The target is a Mor transcription activator family protein from Candidatus Accumulibacter.

Target sequence: MLPRFEDLDPETSNLVESFLPASALEMVRLIGLQAALLLIEHFGGTEVHFIREKETCFPRDFLALAKVIGTEKAAILAREYPEADRMYVPRCLKAMNALRNREIMALADKMIREKSRWKVYIDLARQYGTSTRTIQGILNGKGKRA

Starting minibinder sequence: SKEDEELIDLLLELDEYVEGDEYSEEALKVAERIAKIMSPDGAFDDLLERVKKRIEEVKKKIAEQKQ

This is the structural model for those sequences.
Amino acid sequence: MLPRFEDLDPETSNLVESFLPASALEMVRLIGLQAALLLIEHFGGTEVHFIREKETCFPRDFLALAKVIGTEKAAILAREYPEADRMYVPRCLKAMNALRNREIMALADKMIREKSRWKVYIDLARQYGTSTRTIQGILNGKGKRA
Amino acid sequence: SKEDEELIDLLLELDEYVEGDEYSEEALKVAERIAKIMSPDGAFDDLLERVKKRIEEVKKKIAEQKQ
Repeated sequence: MLPRFEDLDPETSNLVESFLPASALEMVRLIGLQAALLLIEHFGGTEVHFIREKETCFPRDFLALAKVIGTEKAAILAREYPEADRMYVPRCLKAMNALRNREIMALADKMIREKSRWKVYIDLARQYGTSTRTIQGILNGKGKRA
Repeated sequence: SKEDEELIDLLLELDEYVEGDEYSEEALKVAERIAKIMSPDGAFDDLLERVKKRIEEVKKKIAEQKQ
């Protein structure tokens, strides 16, 4: 698997941030863009619960969060969302689709040098868990739909 | 990171001791190791306070067992 979101260029980073809602931009401010995107990818559309149960030393979802973004960044979020609060993680579909589409386009440009276009569609569809129609739409539309 | 992986493992182990109501020297060692890892980084201040409270609770229970 490719490293997730580690080497985004400034133009891609600016585009993605332009699609993020205010709550996601606050996450970017707190833990950085890469960690925020990992958070959105793994937890998007759900709530992270920072309730500190009396029987434990740490918030309920702390370990699940730490496994994705690391213990330090998880601790930063837990501190900023006091006891009993829930942190809703937005799906950010426009931003995440834009990232995925750019990644697909870049991979396709490399793959077409070695394979037929149809084999490229099949391989990318399998890699991204989608249909060849979706891949074809992305590549022929050059990512215009988020 | 290696230290981050160690901390996650220790937190899982501490949770098992807490769930099992275990007040042992082994539980104390785990909690003290967690506190040592957390103490230099202010991001952990809230969590560290809770770990320190657990350490004192375990010490109290061990001392009571010796009476």

All structures and binding changes below are computational predictions for each variant, not measurements.

## Mutant 1

Leu47Tyr+Arg54Phe alters binder helix 3, where Leu47 rests against target Phe58 and Phe62, and Arg54 against target Cys57. The predicted outcome is a large loss of binding, so the starting design stays. Tyr47 keeps only Phe58, Phe54 meets target Thr56, and binder Leu11 also leaves Phe62. Uncovering that ring may be the cost, though neither mutation can be blamed alone.

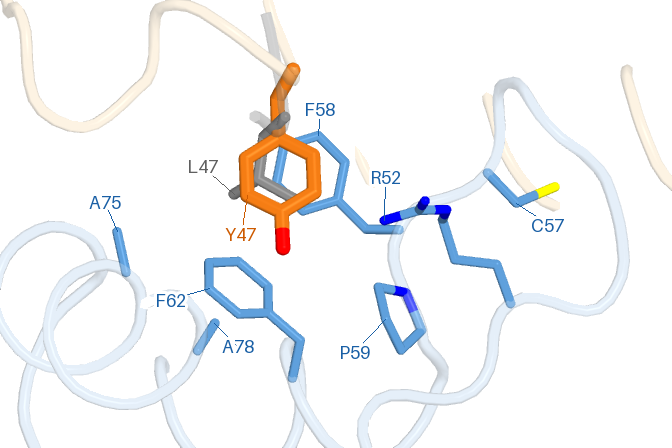
Leu47Tyr near target Phe58 and Phe62, with the old side chain gray, the new one orange and target residues blue. These views use one predicted model apiece and draw its polar contacts as dashes; the text goes by what most predictions agree on, which may be fewer bonds.

## Mutant 2

Ile8Trp+Leu11Tyr+Leu47Val changes Ile8, which touches target Ala66, Lys67 and Thr71, and both leucines facing target Phe58 and Phe62. In the prediction, this looks like a large step backward. No reliable binding arrangement emerges, perhaps because enlarging helix 1 residues while shortening position 47 spoils the hydrophobic fit.

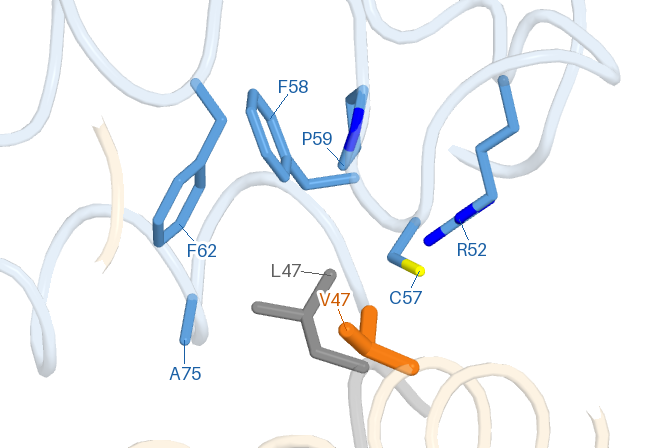
Leu47Val laid onto the earlier design's pose, near target Phe58 and Phe62.

## Mutant 3

Asp4Pro+Leu47Gln replaces an aspartate hydrogen-bonded to target Thr71 and the leucine against target Phe58 and Phe62. Next to the starting design, this variant is predicted to bind far worse. It cannot be placed with confidence. Proline lacks aspartate's hydrogen-bonding side chain and glutamine brings polarity to an aromatic patch, so either could contribute.

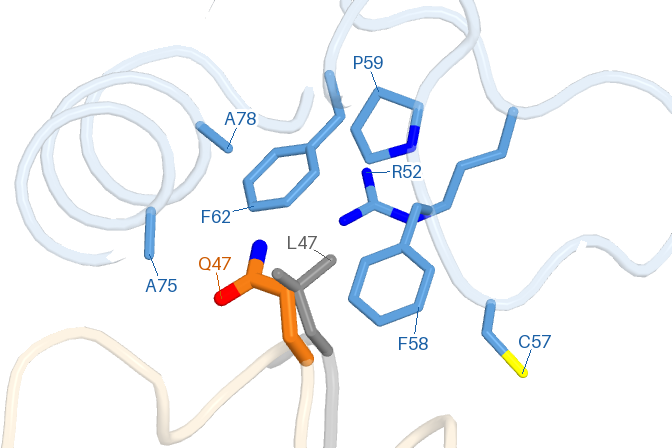
Leu47Gln beside target Phe58, Pro59 and Phe62.

## Mutant 4

Ile8Val+Leu47Tyr+Arg54Lys changes residues lying against target Ala66, Lys67 and Thr71 (Ile8), Phe58 and Phe62 (Leu47), and Cys57 (Arg54). The combination seems to hurt predicted binding greatly. The modelled complex is too uncertain for its contacts to explain why.

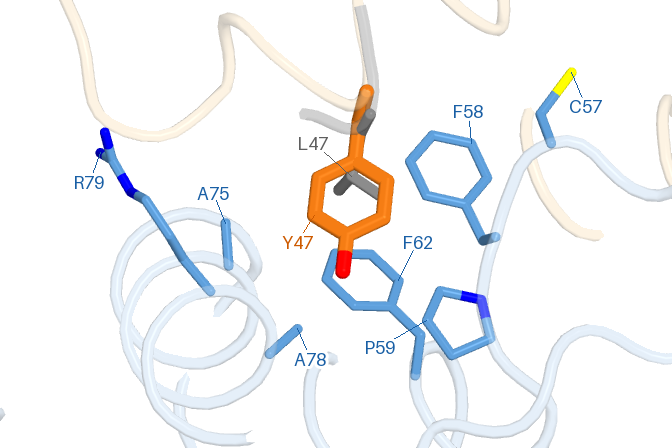
Leu47Tyr among target Phe58, Phe62, Ala75 and Ala78.

## Mutant 5

Leu11Met+Asp15Asn+Arg50Leu is also made on the starting design. Leu11 touches target Phe58, Phe62 and Leu63, and Asp15 touches Phe58. Arg50 forms a salt bridge with target Glu83 but lies against the like-charged target Arg52. The computed consequence for complex formation is a gain, and all three mutations are carried forward.

Met11 keeps the leucine's partners. Asn15 adds contact with target Cys57 and a hydrogen bond to the Phe58 backbone; its amide can donate such bonds, unlike a carboxylate. Leu50 lies along target Arg52, Thr56, Cys57 and Phe58. Elsewhere, binder Ile34 reaches Phe58 and binder Asp21 pairs with target Lys54. Less repulsion and fuller burial of Phe58 plausibly explain the joint gain.

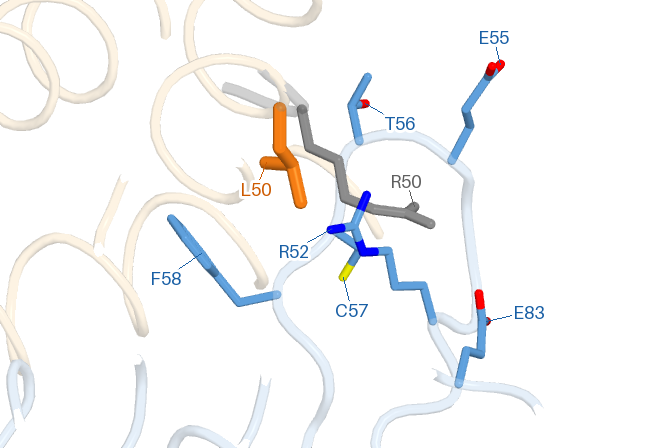
Arg50Leu with target Arg52, Thr56, Cys57, Phe58 and Glu83.

## Mutant 6

In Glu19Ile+Phe44His+Leu50Tyr, the original Glu19 pairs with target Arg60 near target Glu53, Phe44 covers target Thr71, Glu72 and Ala75, and Leu50 lines the target's Phe58 loop. The modelled outcome is a loss of binding. Ile19 contacts target Glu53 and Lys54, while His44 and Tyr50 keep only Thr71 and target Arg52, respectively, each with a hydrogen bond. These bonds apparently fail to repay the lost packing, particularly around Phe58.

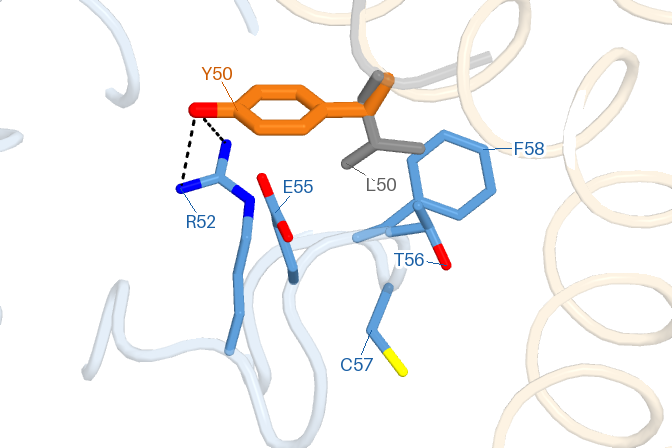
Leu50Tyr beside target Arg52, Thr56, Cys57 and Phe58.

## Mutant 7

Leu14Ala+Leu47Ala shortens two leucines that touch target Phe58, with Leu47 also reaching target Phe62 and Ala75. As modelled, the mutant looks like a major step backward. It finds no dependable position on the target, probably because alanines are too small to enclose the aromatic rings.

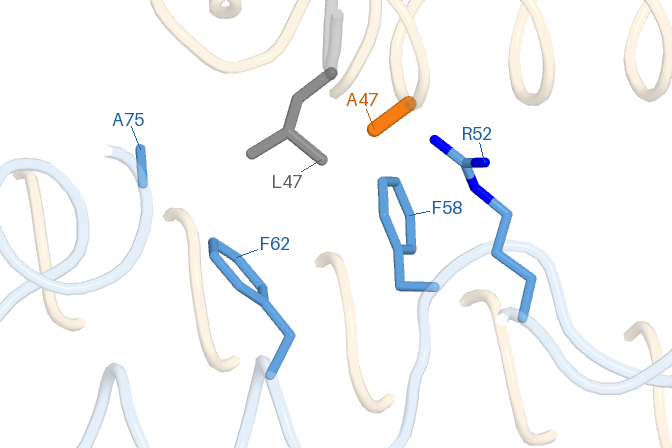
Leu47Ala facing target Phe58, Phe62 and Ala75.

## Mutant 8

Glu19Val+Ala43Ser+Leu47Gly alters the salt-bridge partner of target Arg60, an alanine on target Ala75 and Ile76, and the leucine at target Phe58 and Phe62. Next to the best design so far, it is expected to bind far worse. The binder shifts: Val19 meets target Glu55, Ser43 and Gly47 make no lasting contact, and binder Met11 leaves Phe62. Lost nonpolar surface, and perhaps helix loosening by glycine, may be responsible.

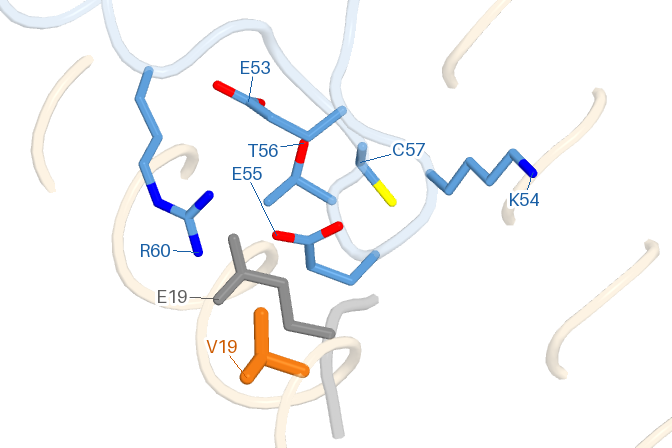
Glu19Val near target Glu53, Lys54, Glu55 and Arg60.

## Mutant 9

Met11Tyr+Val51Tyr replaces two neighbours of target Phe58, of which Met11 also touches target Phe62 and Leu63. The pair seems to hurt computed binding severely. No trustworthy complex results, suggesting that two bulky, polar-tipped rings fit poorly at these positions.

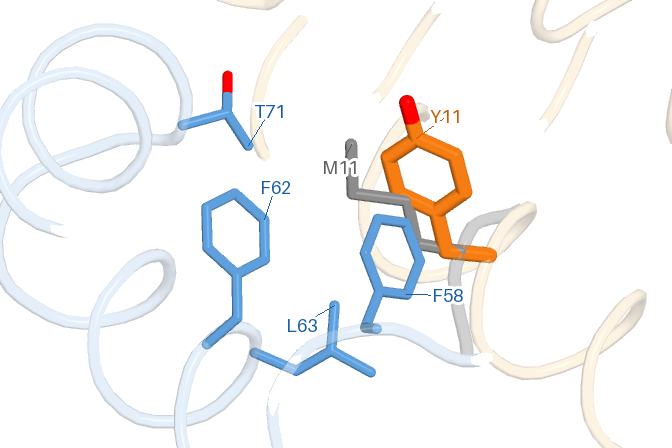
Met11Tyr with target Phe58, Phe62 and Leu63.

## Mutant 10

Asn15Asp+Leu50His+Val51Met changes residues that all touch target Phe58, with Asn15 also bonding to its backbone. The predicted consequence for complex formation is a large loss. Asp15 and His50 hydrogen-bond to the backbone of target Cys57, and Met51 stays on Phe58. The Phe58 hydrogen bond disappears, and binder Val18 and Asp21 release target Lys54, so the loop is probably held less favorably.

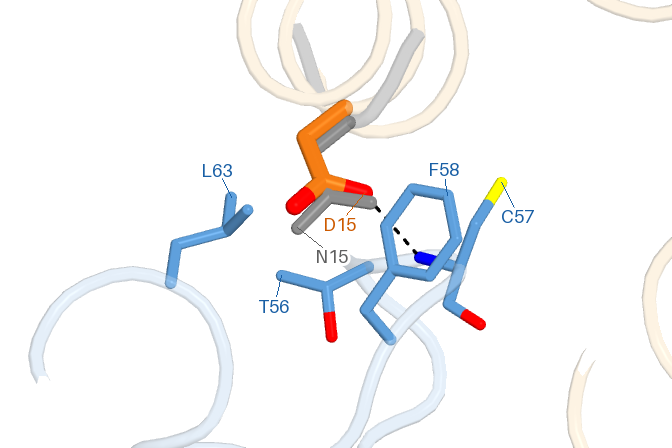
Asn15Asp beside target Thr56, Cys57 and Phe58.

## Mutant 11

Leu14Asn+Ala43Gly replaces the leucine on target Phe58 and the alanine on target Ala75 and Ile76. The computed outcome is a large loss of binding. The binder's placement becomes uncertain, possibly because nonpolar contact is removed from two separate patches at once.

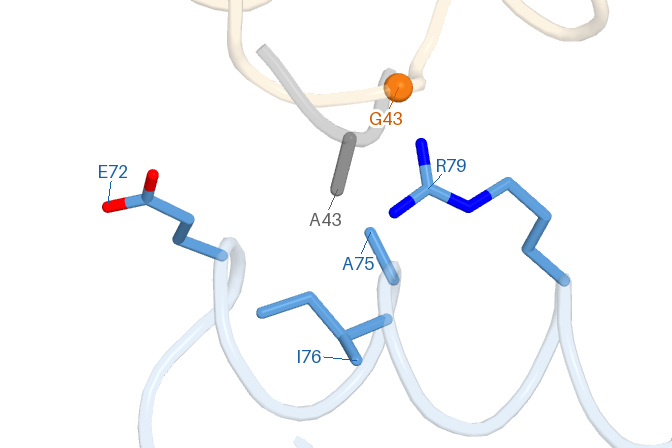
Ala43Gly laid onto the earlier design's pose, near target Ala75 and Ile76.

## Mutant 12

In Asp4Glu+Glu19Val+Val51Arg, the original residues hydrogen-bond to target Thr71, pair with target Arg60 and touch target Phe58, respectively. The prediction looks like a large step backward. The binder moves, Glu4 lacks the Thr71 bonds, Val19 has no stable partner, and Arg51 bonds to the backbone of target Thr56. Binder Ile8 and Met11 also lose packing, suggesting a looser hold on the target's helices.

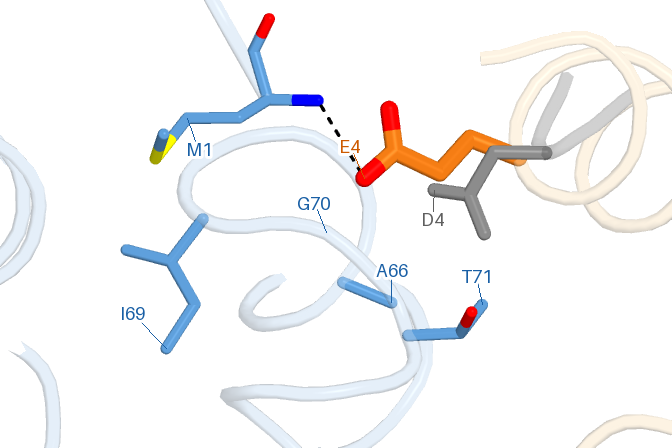
Asp4Glu near target Gly70 and Thr71.

## Mutant 13

Ile34Trp+Lys53His changes a helix 2 residue touching target Phe58 and a helix 3 residue touching target Thr56. Against the best design so far, predicted binding is far worse. Tryptophan might crowd Phe58 or the binder's own core, but no reliable structure is available to show this.

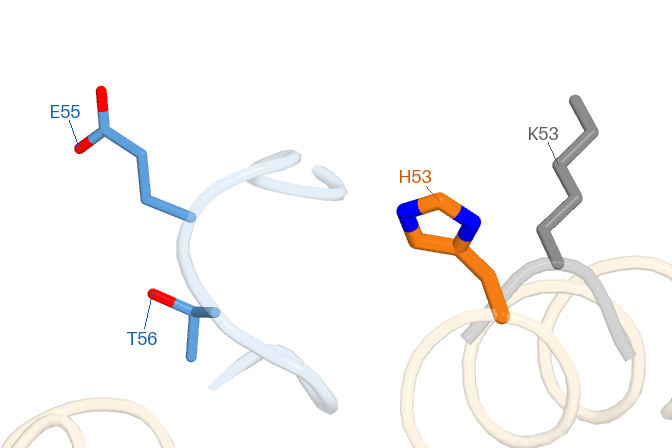
Lys53His beside target Glu55 and Thr56.

## Mutant 14

Met11Phe+Leu14Ala alters helix 1, where Met11 meets target Phe58, Phe62 and Leu63, and Leu14 meets Phe58. This seems to hurt modelled binding greatly, leaving the docking unresolved. A rigid ring may fit less well than a flexible chain at position 11, although losing Leu14 could suffice.

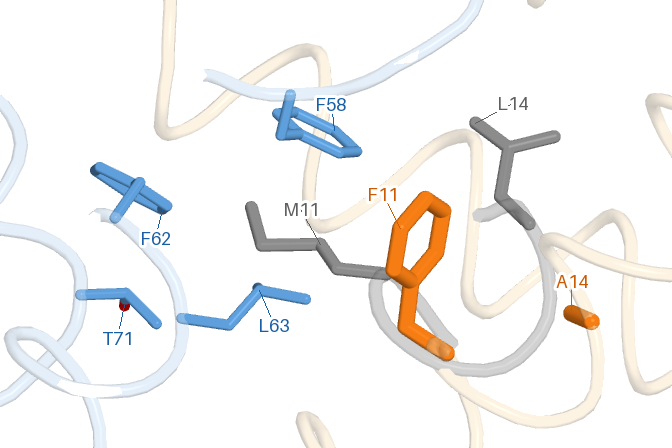
Met11Phe+Leu14Ala with target Phe58, Phe62 and Leu63.

## Mutant 15

Phe44Arg+Arg54Tyr replaces the ring over target Thr71, Glu72 and Ala75, and the arginine now on target Thr56. The expected consequence for complex formation is a loss. Both positions keep their partners, and Arg44 adds a Thr71 hydrogen bond and a Glu72 salt bridge. However, binder Met38 leaves target Phe58 and binder Leu50 leaves target Arg52. The polar gains may not offset this and the cost of desolvating arginine.

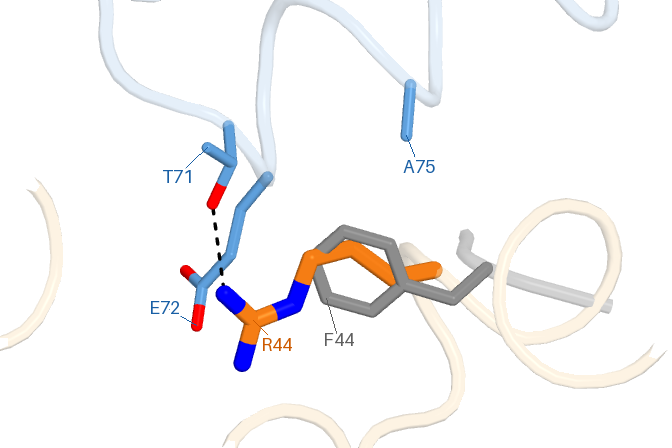
Phe44Arg against target Thr71, Glu72 and Ala75.

## Mutant 16

Ile8Leu+Gly42Ile changes the isoleucine on target Ala66, Lys67 and Thr71, and a loop glycine that only grazes target Arg79. The predicted outcome is a large loss of binding, with no well-defined complex. The binder loop may need glycine's backbone freedom, or position 8 may need isoleucine's shape.

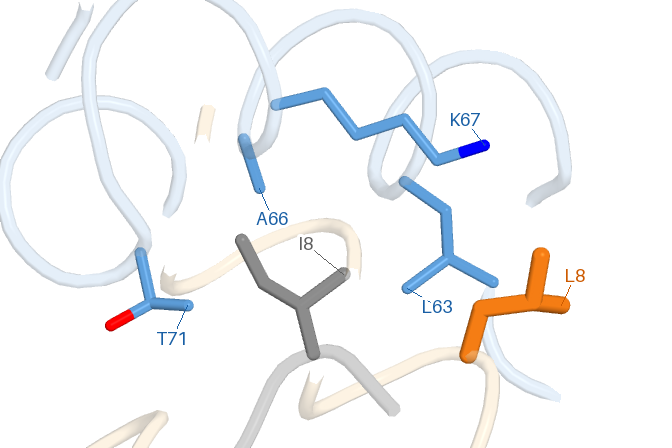
Ile8Leu laid onto the earlier design's pose, near target Ala66, Lys67 and Thr71.

## Mutant 17

Asp4Asn+Arg54Ser neutralizes the aspartate at target Gly70 and Thr71 and the arginine at target Thr56. In the model, it looks like a step backward. Asn4 keeps the Thr71 hydrogen bonds with less packing, Ser54 still touches Thr56, and binder Leu14 leaves target Phe58. These modest changes do not clearly explain the decline.

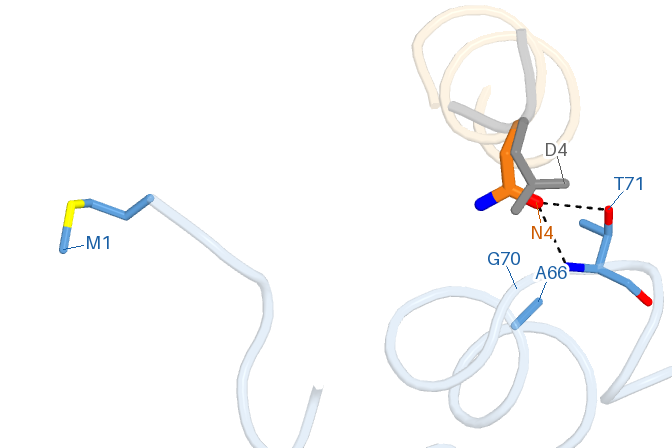
Asp4Asn beside target Gly70 and Thr71.

## Mutant 18

Lys2Glu+Glu22Asp changes a helix 1 residue and a loop residue, neither in sustained contact with the target. Next to the best design so far, still mutant 5, this variant is predicted to bind better, and both mutations are kept. Neither new residue engages the target. Binder Glu57 no longer sits near the like-charged target Glu55, but that also happens in mutants 15 and 17, so the contacts leave the gain unexplained.

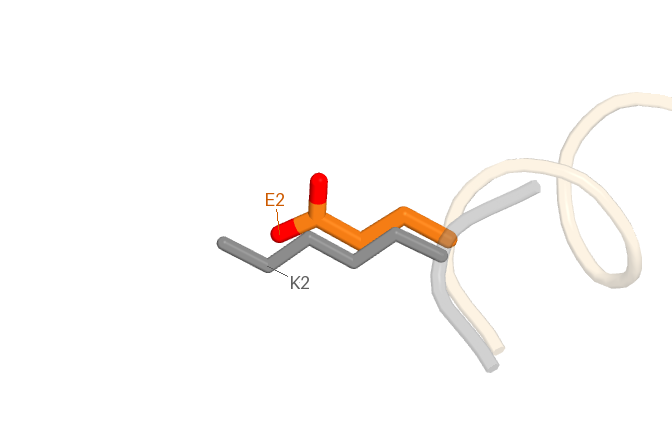
Lys2Glu, with no target residue close enough to be drawn.

## Mutant 19

Met38Leu+Leu47Tyr changes a loop methionine on target Phe58 and the leucine on target Phe58, Phe62 and Ala75. The pair seems to help predicted binding relative to mutant 18 and is retained. Leu38 makes no persistent target contact, while Tyr47 keeps both phenylalanines and exchanges Ala75 for target Pro59 and Ala78.

The larger ring plausibly fills this hydrophobic patch more completely. In mutant 1 the same tyrosine misses Phe62, and mutant 4 also fares poorly, so its value appears to depend on the surrounding sequence. Its contribution cannot be separated from that of Met38Leu.

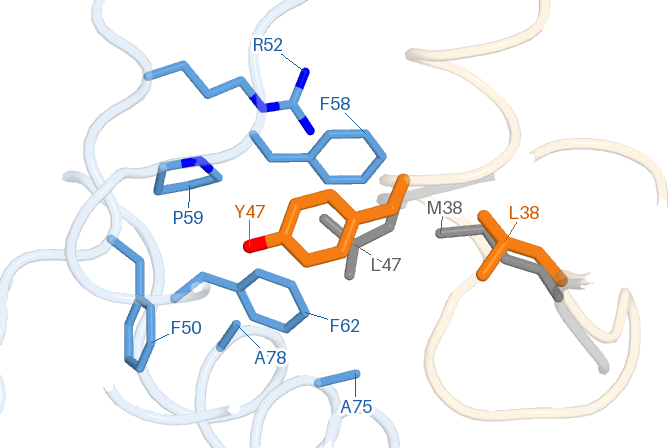
Met38Leu+Leu47Tyr with target Phe58, Pro59, Phe62 and Ala78.

## What the predictions favor

Mutant 19 is the best design overall, with a confidently modelled interface and far better predicted binding than the start. It carries Lys2Glu+Leu11Met+Asp15Asn+Glu22Asp+Met38Leu+Leu47Tyr+Arg50Leu.

Final sequence: SEEDEELIDLMLELNEYVEGDDYSEEALKVAERIAKILSPDGAFDDYLELVKKRIEEVKKKIAEQKQ

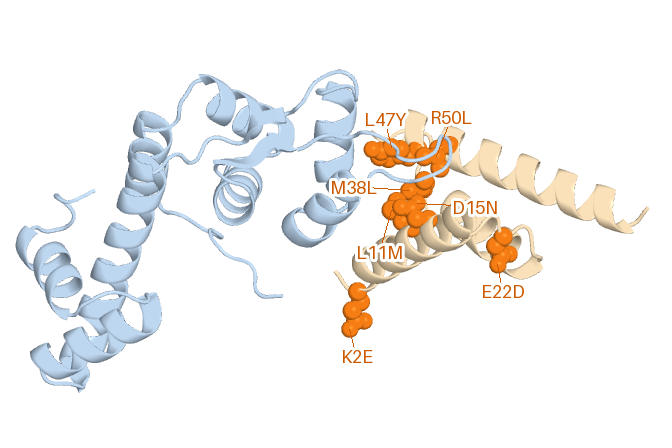
The whole final complex, with the target pale blue, the binder pale orange and side chains that differ from the start as orange spheres.

Because every mutant combines mutations, preferences at single positions are inferences. Above all, the predictions favor a hydrophobic enclosure for target Phe58 and neighbouring Phe62. Aliphatic side chains at binder positions 11, 14, 34, 50 and 51 build it, together with leucine or, in a suitable background, tyrosine at 47. A neutral amide at 15 bonds to the Phe58 backbone, and leucine at 50 avoids placing a positive charge beside target Arg52.

Along the target surface from Ala66 to Ile76, the predictions favor a short hydrogen-bonding aspartate at binder position 4, with nonpolar packing from binder Leu7, Ile8, Ala43 and Phe44. They disfavor combinations that put small or amide side chains at binder positions 14 or 47, aromatic rings at 8, 11, 34 or 51, or a bulky residue at 42, as well as those that trade hydrophobic side chains at 44 or 50 for extra polar bonds.